Substitutions in a minibinder for a Pedobacter NadR/Ttd14 AAA domain-containing protein

Target sequence: MKTVNRNNFFVVTGGPGMGKTSLLEEMKRRGYYCIEETGRQVIQDQIRVKGEALPWKSPLLFAELLFKQDLDNFMNCKEQQQPVLFDRGIPDVMGYLKLNNIRLLPHMIQNADQLRYNPLVLITPPWEEIYINDTERKQSFTEAVDTYKMMADIYTRLDYQLLEIPRISVKDRADFMIKAIGF

Starting binder, 67 residues: MDDDDDDDEDEEKILRQFFQGMFFMGADDDDDDEDDEFFREALRDFAESLIESGNYKKAAILLRLAS

Modelled complex:
């Protein structure tokens, strides 16, 4: 199988609650094409049809649907010549499986290795100040840090280079990203 | 030996299971009422499945979070 390189495809990854949504909304306002994360749509669809592919019912089935959607998103953007910003990428699904102690499937590994985003991956850092409000948010923050570490490890092991987005205003973070992606 | 079958430990496991699944939601810095209602809808769906299987204590935990 031949490697497919899309140097105009940029992944933004990291833990939940670390400012990724606000940052990507600002990039959309600046005219960048953004592909939203796939988990919300999968969850909404499965709830509507009373399906089993939900994190609390079957993490593996959920991950397989995420993987399929991420694969479709990668392939459907091949005509784009301008930067495409992906809110998580195919390797994030591998990280999800590892966080749930589920063994990675060979076809997921093969596709993550063959379907290549830009080598520079943008990652949002742990940002405790936006989590510090109560004890329950702090417990969530610990899990968000574990997700951040897992995603950093997965992308690094696939030979991507991580660029950490600084903990500054949303407008200044967007300026940082525009400079880093260089289009 | 079932000495460690403590229902109180299930509360943290349920929360962890749910939150791990929801991190793909991308709800960073989000004050949108639709995102809050989506989160509550997910909690209710999980709770309904637990009620159907007779896991009433776990379901009660999730319903409190959804309120």
């Amino acid at each position: 199988m031949k490697t497919v390189n899309r140097n105009n495809f940029f992944v933004v990854t990291g833990g939940p609650g670390m400012g990724k949504t606000s940052l990507l909304e600002e990039m959309k306002r600046r005219g960048y094409y953004c592909i939203e994360e796939t988990g919300r749509q999968v969850i909404q669809d499965q709830i509507r049809v009373k399906g089993e592919a939900l994190p609390w019912k079957s993490p593996l089935l959920f991950a397989e649907l995420l993987f399929k959607q991420d694969l479709d998103n990668f392939m459907n953007c091949k005509e784009q010549q301008q930067p495409v910003l992906f809110d998580r990428g195919i390797p994030d699904v591998m990280g999800y499986l590892k966080l749930n102690n589920i063994r990675l499937l060979p076809h997921m590994i093969q596709n993550a290795d063959q379907l290549r985003y830009n080598p520079l991956v943008l990652i949002t850092p742990p940002w405790e100040e936006i989590y510090i409000n109560d004890t329950e948010r702090k417990q969530s923050f610990t899990e968000a840090v574990d997700t951040y570490k897992m995603m950093a490890d997965i992308y690094t092991r696939l030979d991507y280079q991580l660029l950490e987005i600084p903990r500054i205003s949303v407008k200044d973070r967007a300026d940082f990203m525009i400079k880093a992606i260089g289009f | 030996m079932d000495d460690d079958d403590d229902d109180d430990e299930d509360e943290e496991k349920i929360l962890r299971q749910f939150f791990q699944g929801m991190f793909f939601m991308g709800a960073d810095d989000d004050d949108d009422d639709e995102d809050d209602e989506f989160f509550r809808e997910a909690l209710r769906d999980f709770a309904e499945s637990l009620i159907e299987s007779g896991n009433y204590k776990k379901a009660a935990i999730l319903l409190r979070l959804a309120s």

The binder's first helix lies against target Pro16, Trp56, Arg88, Tyr96 and Glu143. The following loop runs past target Gly19 to Thr21, and the second helix meets target Arg40, Ile43, Gln44 and Trp56. All structures and outcomes here are computed, not measured. Each candidate substitutes binder residues in the incumbent, the best design so far.

1. If the binder is given glutamate 12 to arginine, leucine 15 to isoleucine and methionine 25 to alanine, it is predicted to bind better. Ile15 rests against target Gln139, where leucine only grazed Glu136. Ala25 still reaches target Arg40, suggesting that a long side chain is unnecessary there. Position 12 has no steady contact either way. All three carry forward.

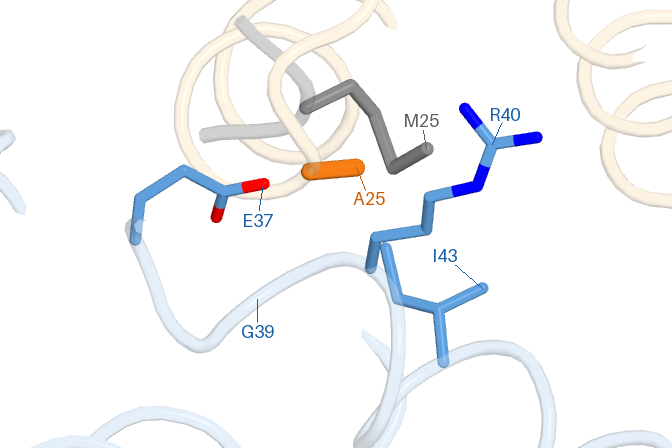
Methionine 25 to alanine near target Arg40 and Ile43, with the old side chain gray, the new one orange and target residues blue. In every panel, a dashed line is a polar contact in that particular model; the discussion ignores those that don't recur across predictions.

2. The variant with phenylalanine 23 to isoleucine, alanine 27 to valine and glutamate 48 to arginine has stronger predicted binding than the incumbent. In the first helix, Ile23 keeps target Pro16 and Thr147 and adds Glu143, so a compact branched hydrophobe may fit well. Val27 brushes target Pro16 and Arg40, while Arg48 gives up a salt bridge to target Lys50. This becomes the incumbent.

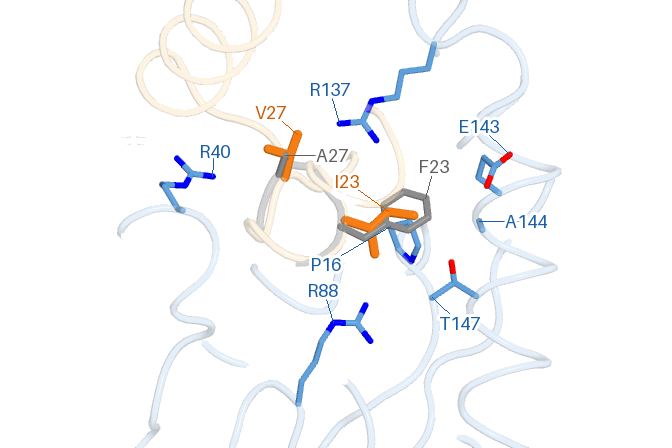
Phenylalanine 23 to isoleucine and alanine 27 to valine, with target Pro16, Arg40, Glu143 and Thr147.

3. The model suggests that phenylalanine 18 to asparagine with phenylalanine 24 to methionine lowers affinity. Small, polar Asn18 largely loses target Trp56. Met24 keeps target Arg88, Asp92 and Tyr96 and extends to Phe62 and Leu66, but a flexible chain may be a poor replacement for a rigid ring. The incumbent stays.

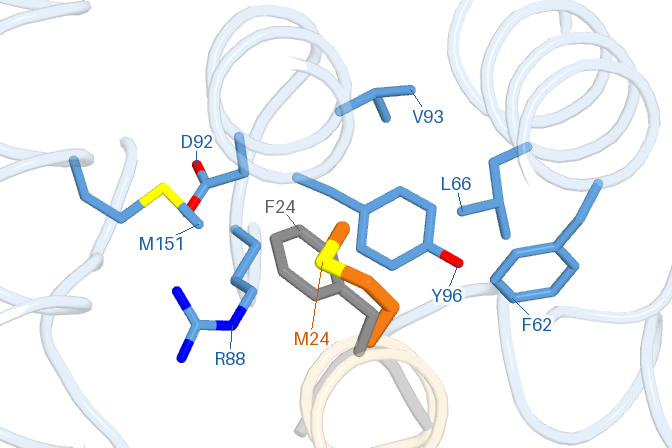
Phenylalanine 24 to methionine among target Phe62, Leu66, Arg88 and Tyr96.

4. Given glutamine 20 to histidine, glycine 26 to proline and phenylalanine 46 to methionine, the binder is predicted to bind far worse. His20 loses glutamine's hydrogen bonds to target Asn100 and Glu143. Met46 still meets target Trp56, but the pose shifts, perhaps because proline restricts the backbone where the loop begins. None is kept.

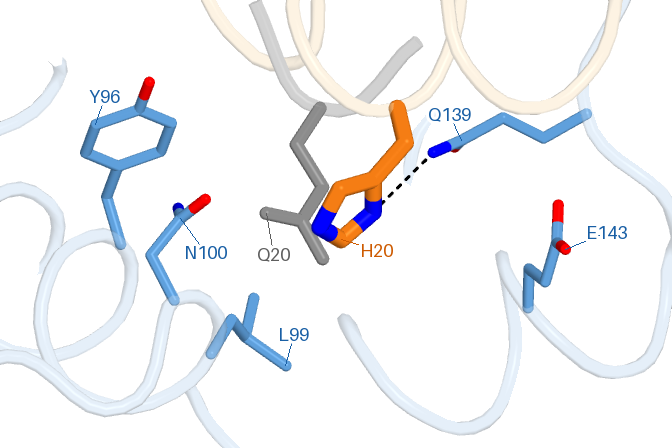
Glutamine 20 to histidine near target Leu99, Asn100 and Glu143.

5. For phenylalanine 19 to glutamine, aspartate 35 to arginine and phenylalanine 46 to tryptophan, computed binding is much weaker than the incumbent's. Gln19 trades target Glu143 for Ser140, and Trp46 stays on target Trp56. The charge reversal is a plausible cost: Arg35 loses the salt bridge to target Arg40 and sits near the likewise positive Arg137. The candidate is dropped.

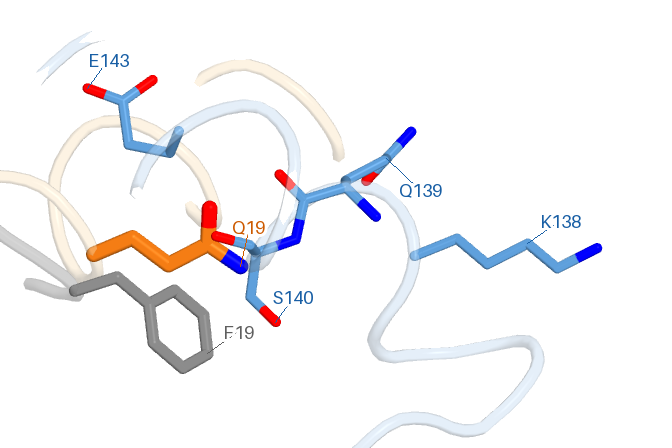
Phenylalanine 19 to glutamine beside target Ser140 and Glu143.

6. The model suggests that glutamine 20 to leucine, glutamate 41 to leucine and phenylalanine 46 to leucine raise affinity. Leu20 forgoes hydrogen bonds but lies against target Leu99 and Glu143. In the second helix, Leu41 firms up a marginal contact with target Ile47, and Leu46 retains Trp56. Burying more nonpolar surface probably helps. This is the new incumbent.

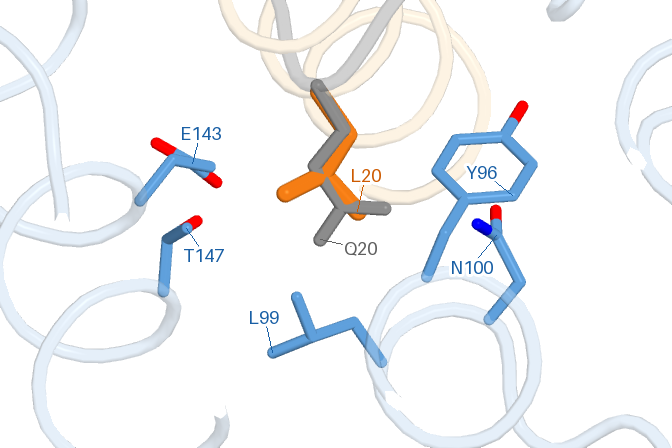
Glutamine 20 to leucine near target Tyr96, Leu99 and Glu143.

7. With aspartate 32 to tryptophan and phenylalanine 38 to glutamine, the binder is expected to bind far worse. Position 32 has no steady contact before or after. Phe38 covered target Arg40, Ile43 and Gln44, whereas Gln38 only hydrogen-bonds to Gln44, apparently too little to replace the ring. Neither is kept.

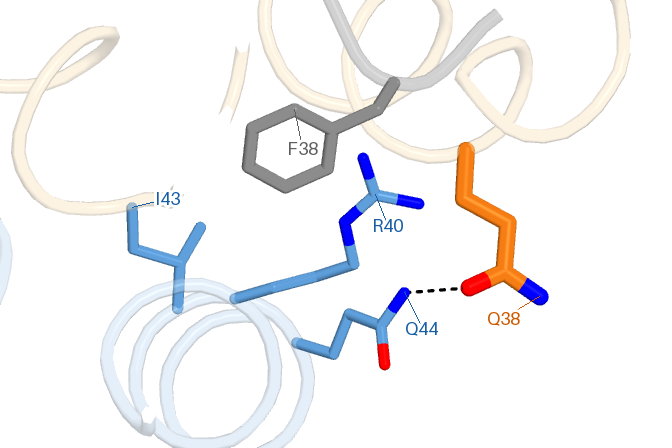
Phenylalanine 38 to glutamine beside target Arg40, Ile43 and Gln44.

8. The variant with valine 27 to proline, glutamate 34 to glutamine and phenylalanine 39 to serine has much weaker predicted binding. Pro27 meets target Thr21, position 34 still grazes target Arg40, and position 39 remains without steady contact. These local contacts do not explain the drop, though binder Leu20 and Ile23 both lose target Glu143. The incumbent stands.

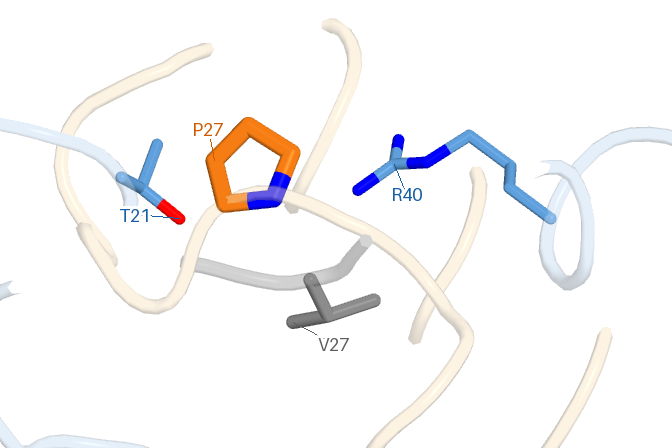
Valine 27 to proline near target Thr21 and Arg40, with the old binder overlaid on the new pose.

9. The model suggests that phenylalanine 19 to tyrosine with aspartate 28 to glutamate leaves affinity higher than before. Tyr19 keeps the ring's contacts, adds target Lys138 and hydrogen-bonds to the backbone of target Thr135 and Arg137. In the loop, Glu28 swaps backbone hydrogen bonds at target Gly19 and Lys20 for Gly17, and also bonds to Lys138 and Gln139. A hydroxyl and a longer acid seem to tie the binder to both target loops. Both carry forward.

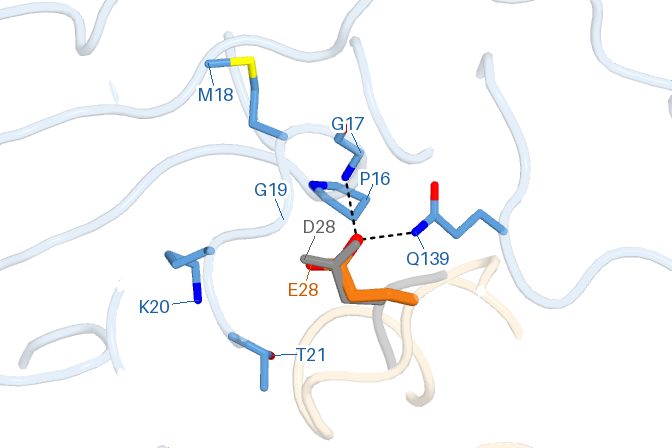
Aspartate 28 to glutamate near target Gly17, Gly19, Lys20 and Gln139.

10. If the binder is given glutamate 28 to valine, aspartate 36 to asparagine and leucine 46 to proline, it is predicted to bind worse. Val28 touches target Pro16 but loses glutamate's hydrogen bonds, and neutral Asn36 forfeits the salt bridge to target Lys138. Pro46 keeps target Trp56, though it may distort the second helix. None is kept.

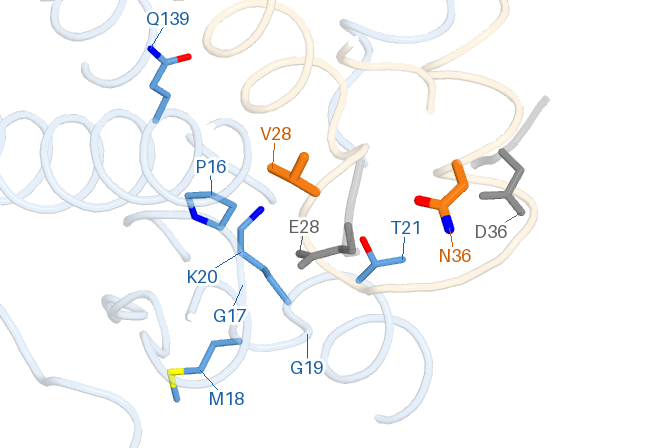
Glutamate 28 to valine and aspartate 36 to asparagine, with target Pro16, Gly17 and Gln139.

11. For isoleucine 23 to lysine, phenylalanine 24 to tyrosine and aspartate 45 to leucine, computed binding is weaker. Lys23 hydrogen-bonds to target Ser140 but leaves Glu143 and Thr147. Tyr24 reaches further, including to target Leu66 and Met151. Leu45 loses the hydrogen bond to target Trp56 and the salt bridge to Lys57. The pose shifts and binder Arg16 loses its salt bridges, so the losses probably outweigh the gains. The incumbent stays.

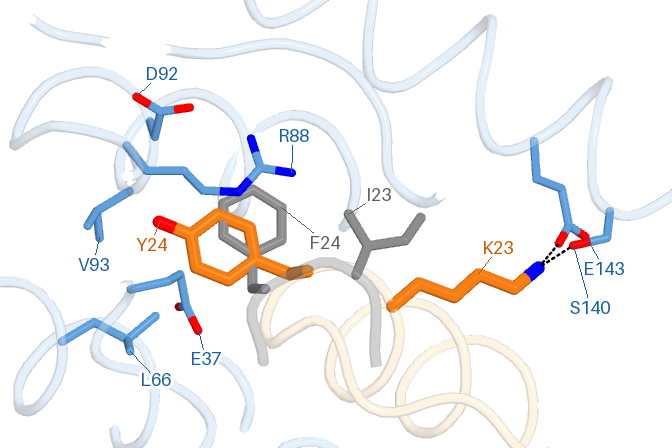
Phenylalanine 24 to tyrosine and isoleucine 23 to lysine, with target Leu66, Arg88, Asp92 and Ser140.

12. The model suggests that leucine 20 to isoleucine, phenylalanine 24 to glycine and glutamate 28 to arginine lower affinity. Ile20 exchanges target Glu143 for Tyr96. Gly24 offers only a backbone hydrogen bond to target Arg88, presumably leaving the ring's pocket unfilled. Arg28 lies against target Thr21 without glutamate's hydrogen bonds. The candidate is dropped.

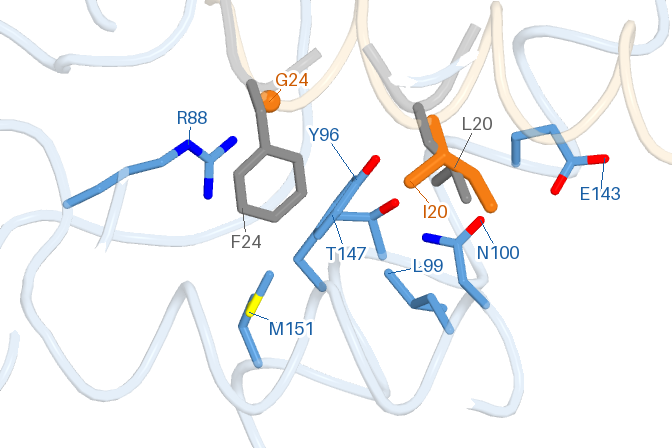
Phenylalanine 24 to glycine and leucine 20 to isoleucine, with target Arg88, Tyr96, Leu99 and Glu143.

13. Given isoleucine 14 to tryptophan, glycine 26 to tyrosine and serine 49 to glutamate, the binder is expected to bind far worse. Trp14 loses target Trp56, while Glu49 gains a salt bridge to target Lys57. Tyr26 meets target Glu37, but binder positions 25 and 26 both lose backbone hydrogen bonds to target Arg40. As with proline, the turn may need glycine's flexibility. None is kept.

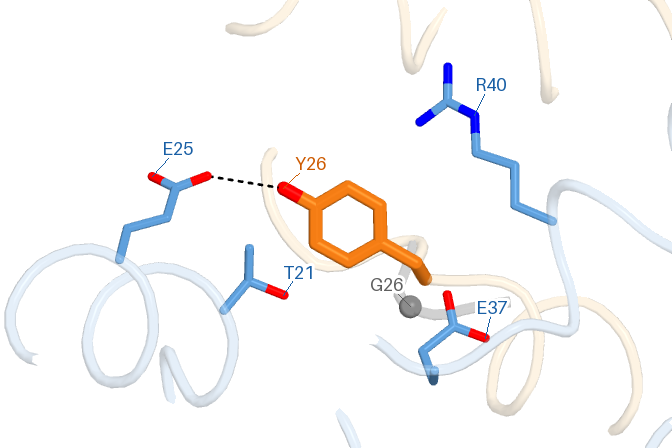
Glycine 26 to tyrosine near target Glu37 and Arg40.

14. The variant with phenylalanine 38 to valine, leucine 62 to isoleucine and leucine 65 to serine has weaker predicted binding. Val38 keeps target Arg40 and Gln44 but misses Ile43, as glutamine did, suggesting that the ring's reach matters. In the third helix, Ser65 only skims target Glu136, which leucine rested against, and position 62 stays out of steady contact. The incumbent stands.

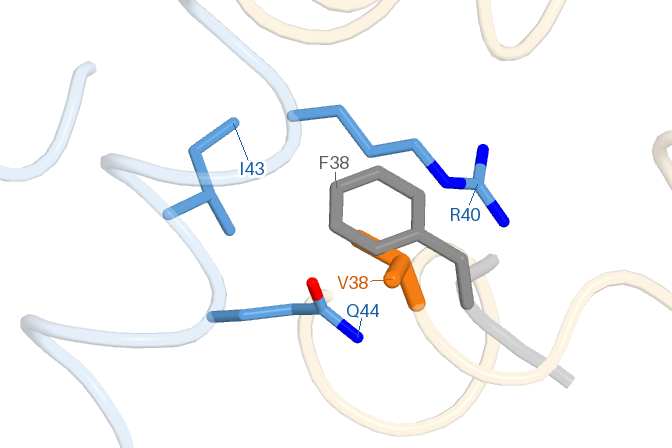
Phenylalanine 38 to valine beside target Arg40, Ile43 and Gln44.

15. The model suggests that leucine 20 to phenylalanine, isoleucine 23 to glutamate and valine 27 to glutamate leave affinity far lower. Phe20 gains target Tyr96 and Gln139 but loses Glu143, and Glu27 leaves target Lys138. Glu23 hydrogen-bonds to target Thr147, yet like lysine it brings charge to a spot that seems to prefer a hydrophobe. Binder Arg16 again loses its salt bridges. None is kept.

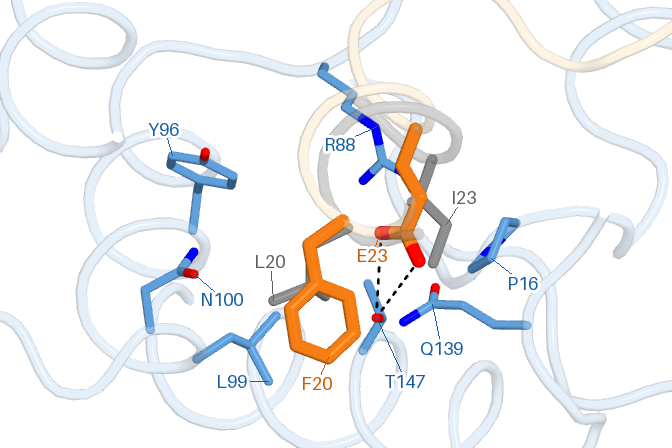
Isoleucine 23 to glutamate and leucine 20 to phenylalanine, with target Pro16, Tyr96, Leu99 and Thr147.

16. With glutamine 17 to isoleucine, tyrosine 19 to aspartate and aspartate 29 to serine, the binder is expected to bind worse. Ile17 moves from target Pro59 to Pro55 and Trp56. Asp19 loses tyrosine's hydrogen bonds and may be repelled by target Glu143. Ser29 gives up the salt bridge to target Arg137 and the hydrogen bond to Lys138. The incumbent stays.

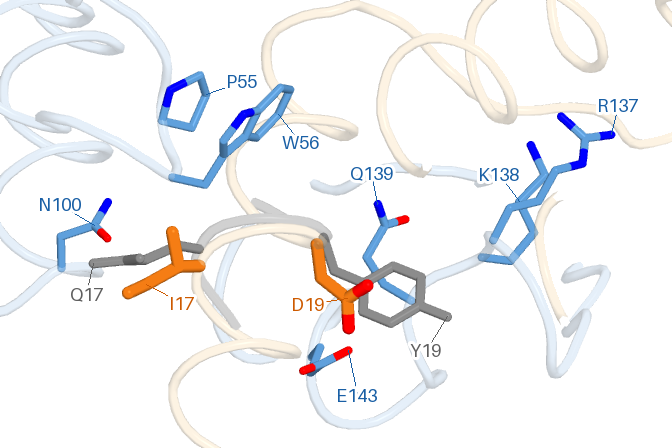
Tyrosine 19 to aspartate and glutamine 17 to isoleucine, with target Pro55, Trp56, Gln139 and Glu143.

17. For tyrosine 19 to arginine, glutamate 28 to lysine and arginine 40 to glutamate, computed binding is weaker. Arg19 retains target Gln139 and Glu143 but loses the backbone hydrogen bonds, suggesting that tyrosine's shape matters more than charge. Lys28, like arginine before it, touches only target Thr21. Binder position 40 has no steady contact either way. The candidate is dropped.

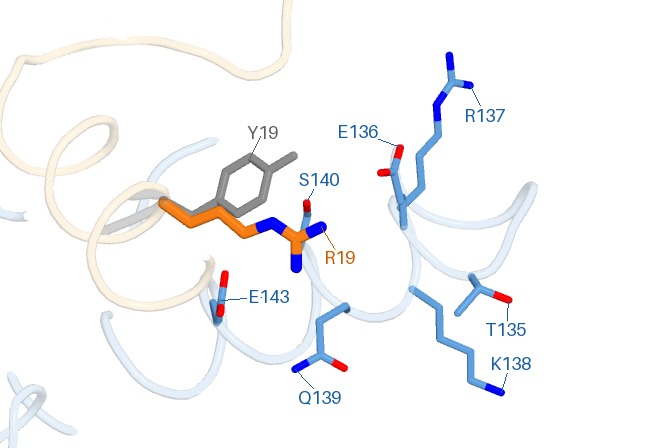
Tyrosine 19 to arginine beside target Thr135, Arg137, Gln139 and Glu143.

The best design is candidate 9, which also carries the substitutions of candidates 1, 2 and 6. It is predicted to bind far better than the starting binder, and its modelled interface is confident.

Final sequence: MDDDDDDDEDERKIIRQFYLGMIFAGVEDDDDDEDDEFFRLALRDLARSLIESGNYKKAAILLRLAS

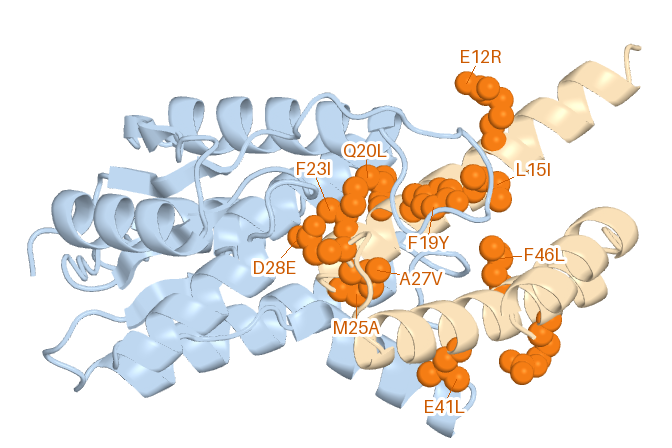
The final complex, with the target pale blue, the binder pale orange and side chains that differ from the start as orange spheres.

Every candidate combines substitutions, so preferences at single positions are inferences. In the binder's first helix, the predictions favor phenylalanine at 24 against target Arg88, Asp92 and Tyr96, with medium aliphatic side chains at 20 and 23. They favor tyrosine at 19, bonding to the backbone of target Thr135 and Arg137, and arginine at 16, facing target Glu143 and Asp146. Target Trp56 is best covered by nonpolar binder residues at 14, 18, 22, 42 and 46, and the target's Arg40, Ile43 and Gln44 patch by phenylalanine at 38.

The predictions also favor a flexible glycine at 26 and glutamate at 28 to link target Gly17 and Gln139. Aspartates at 29, 30, 35, 36 and 45 pair with the target's positive Arg40, Lys57, Arg137 and Lys138. The changes to avoid are charge at 19 or 23, proline at 26, 27 or 46, replacement of the rings at 18, 24 or 38, and removal or reversal of the acids that hold the target.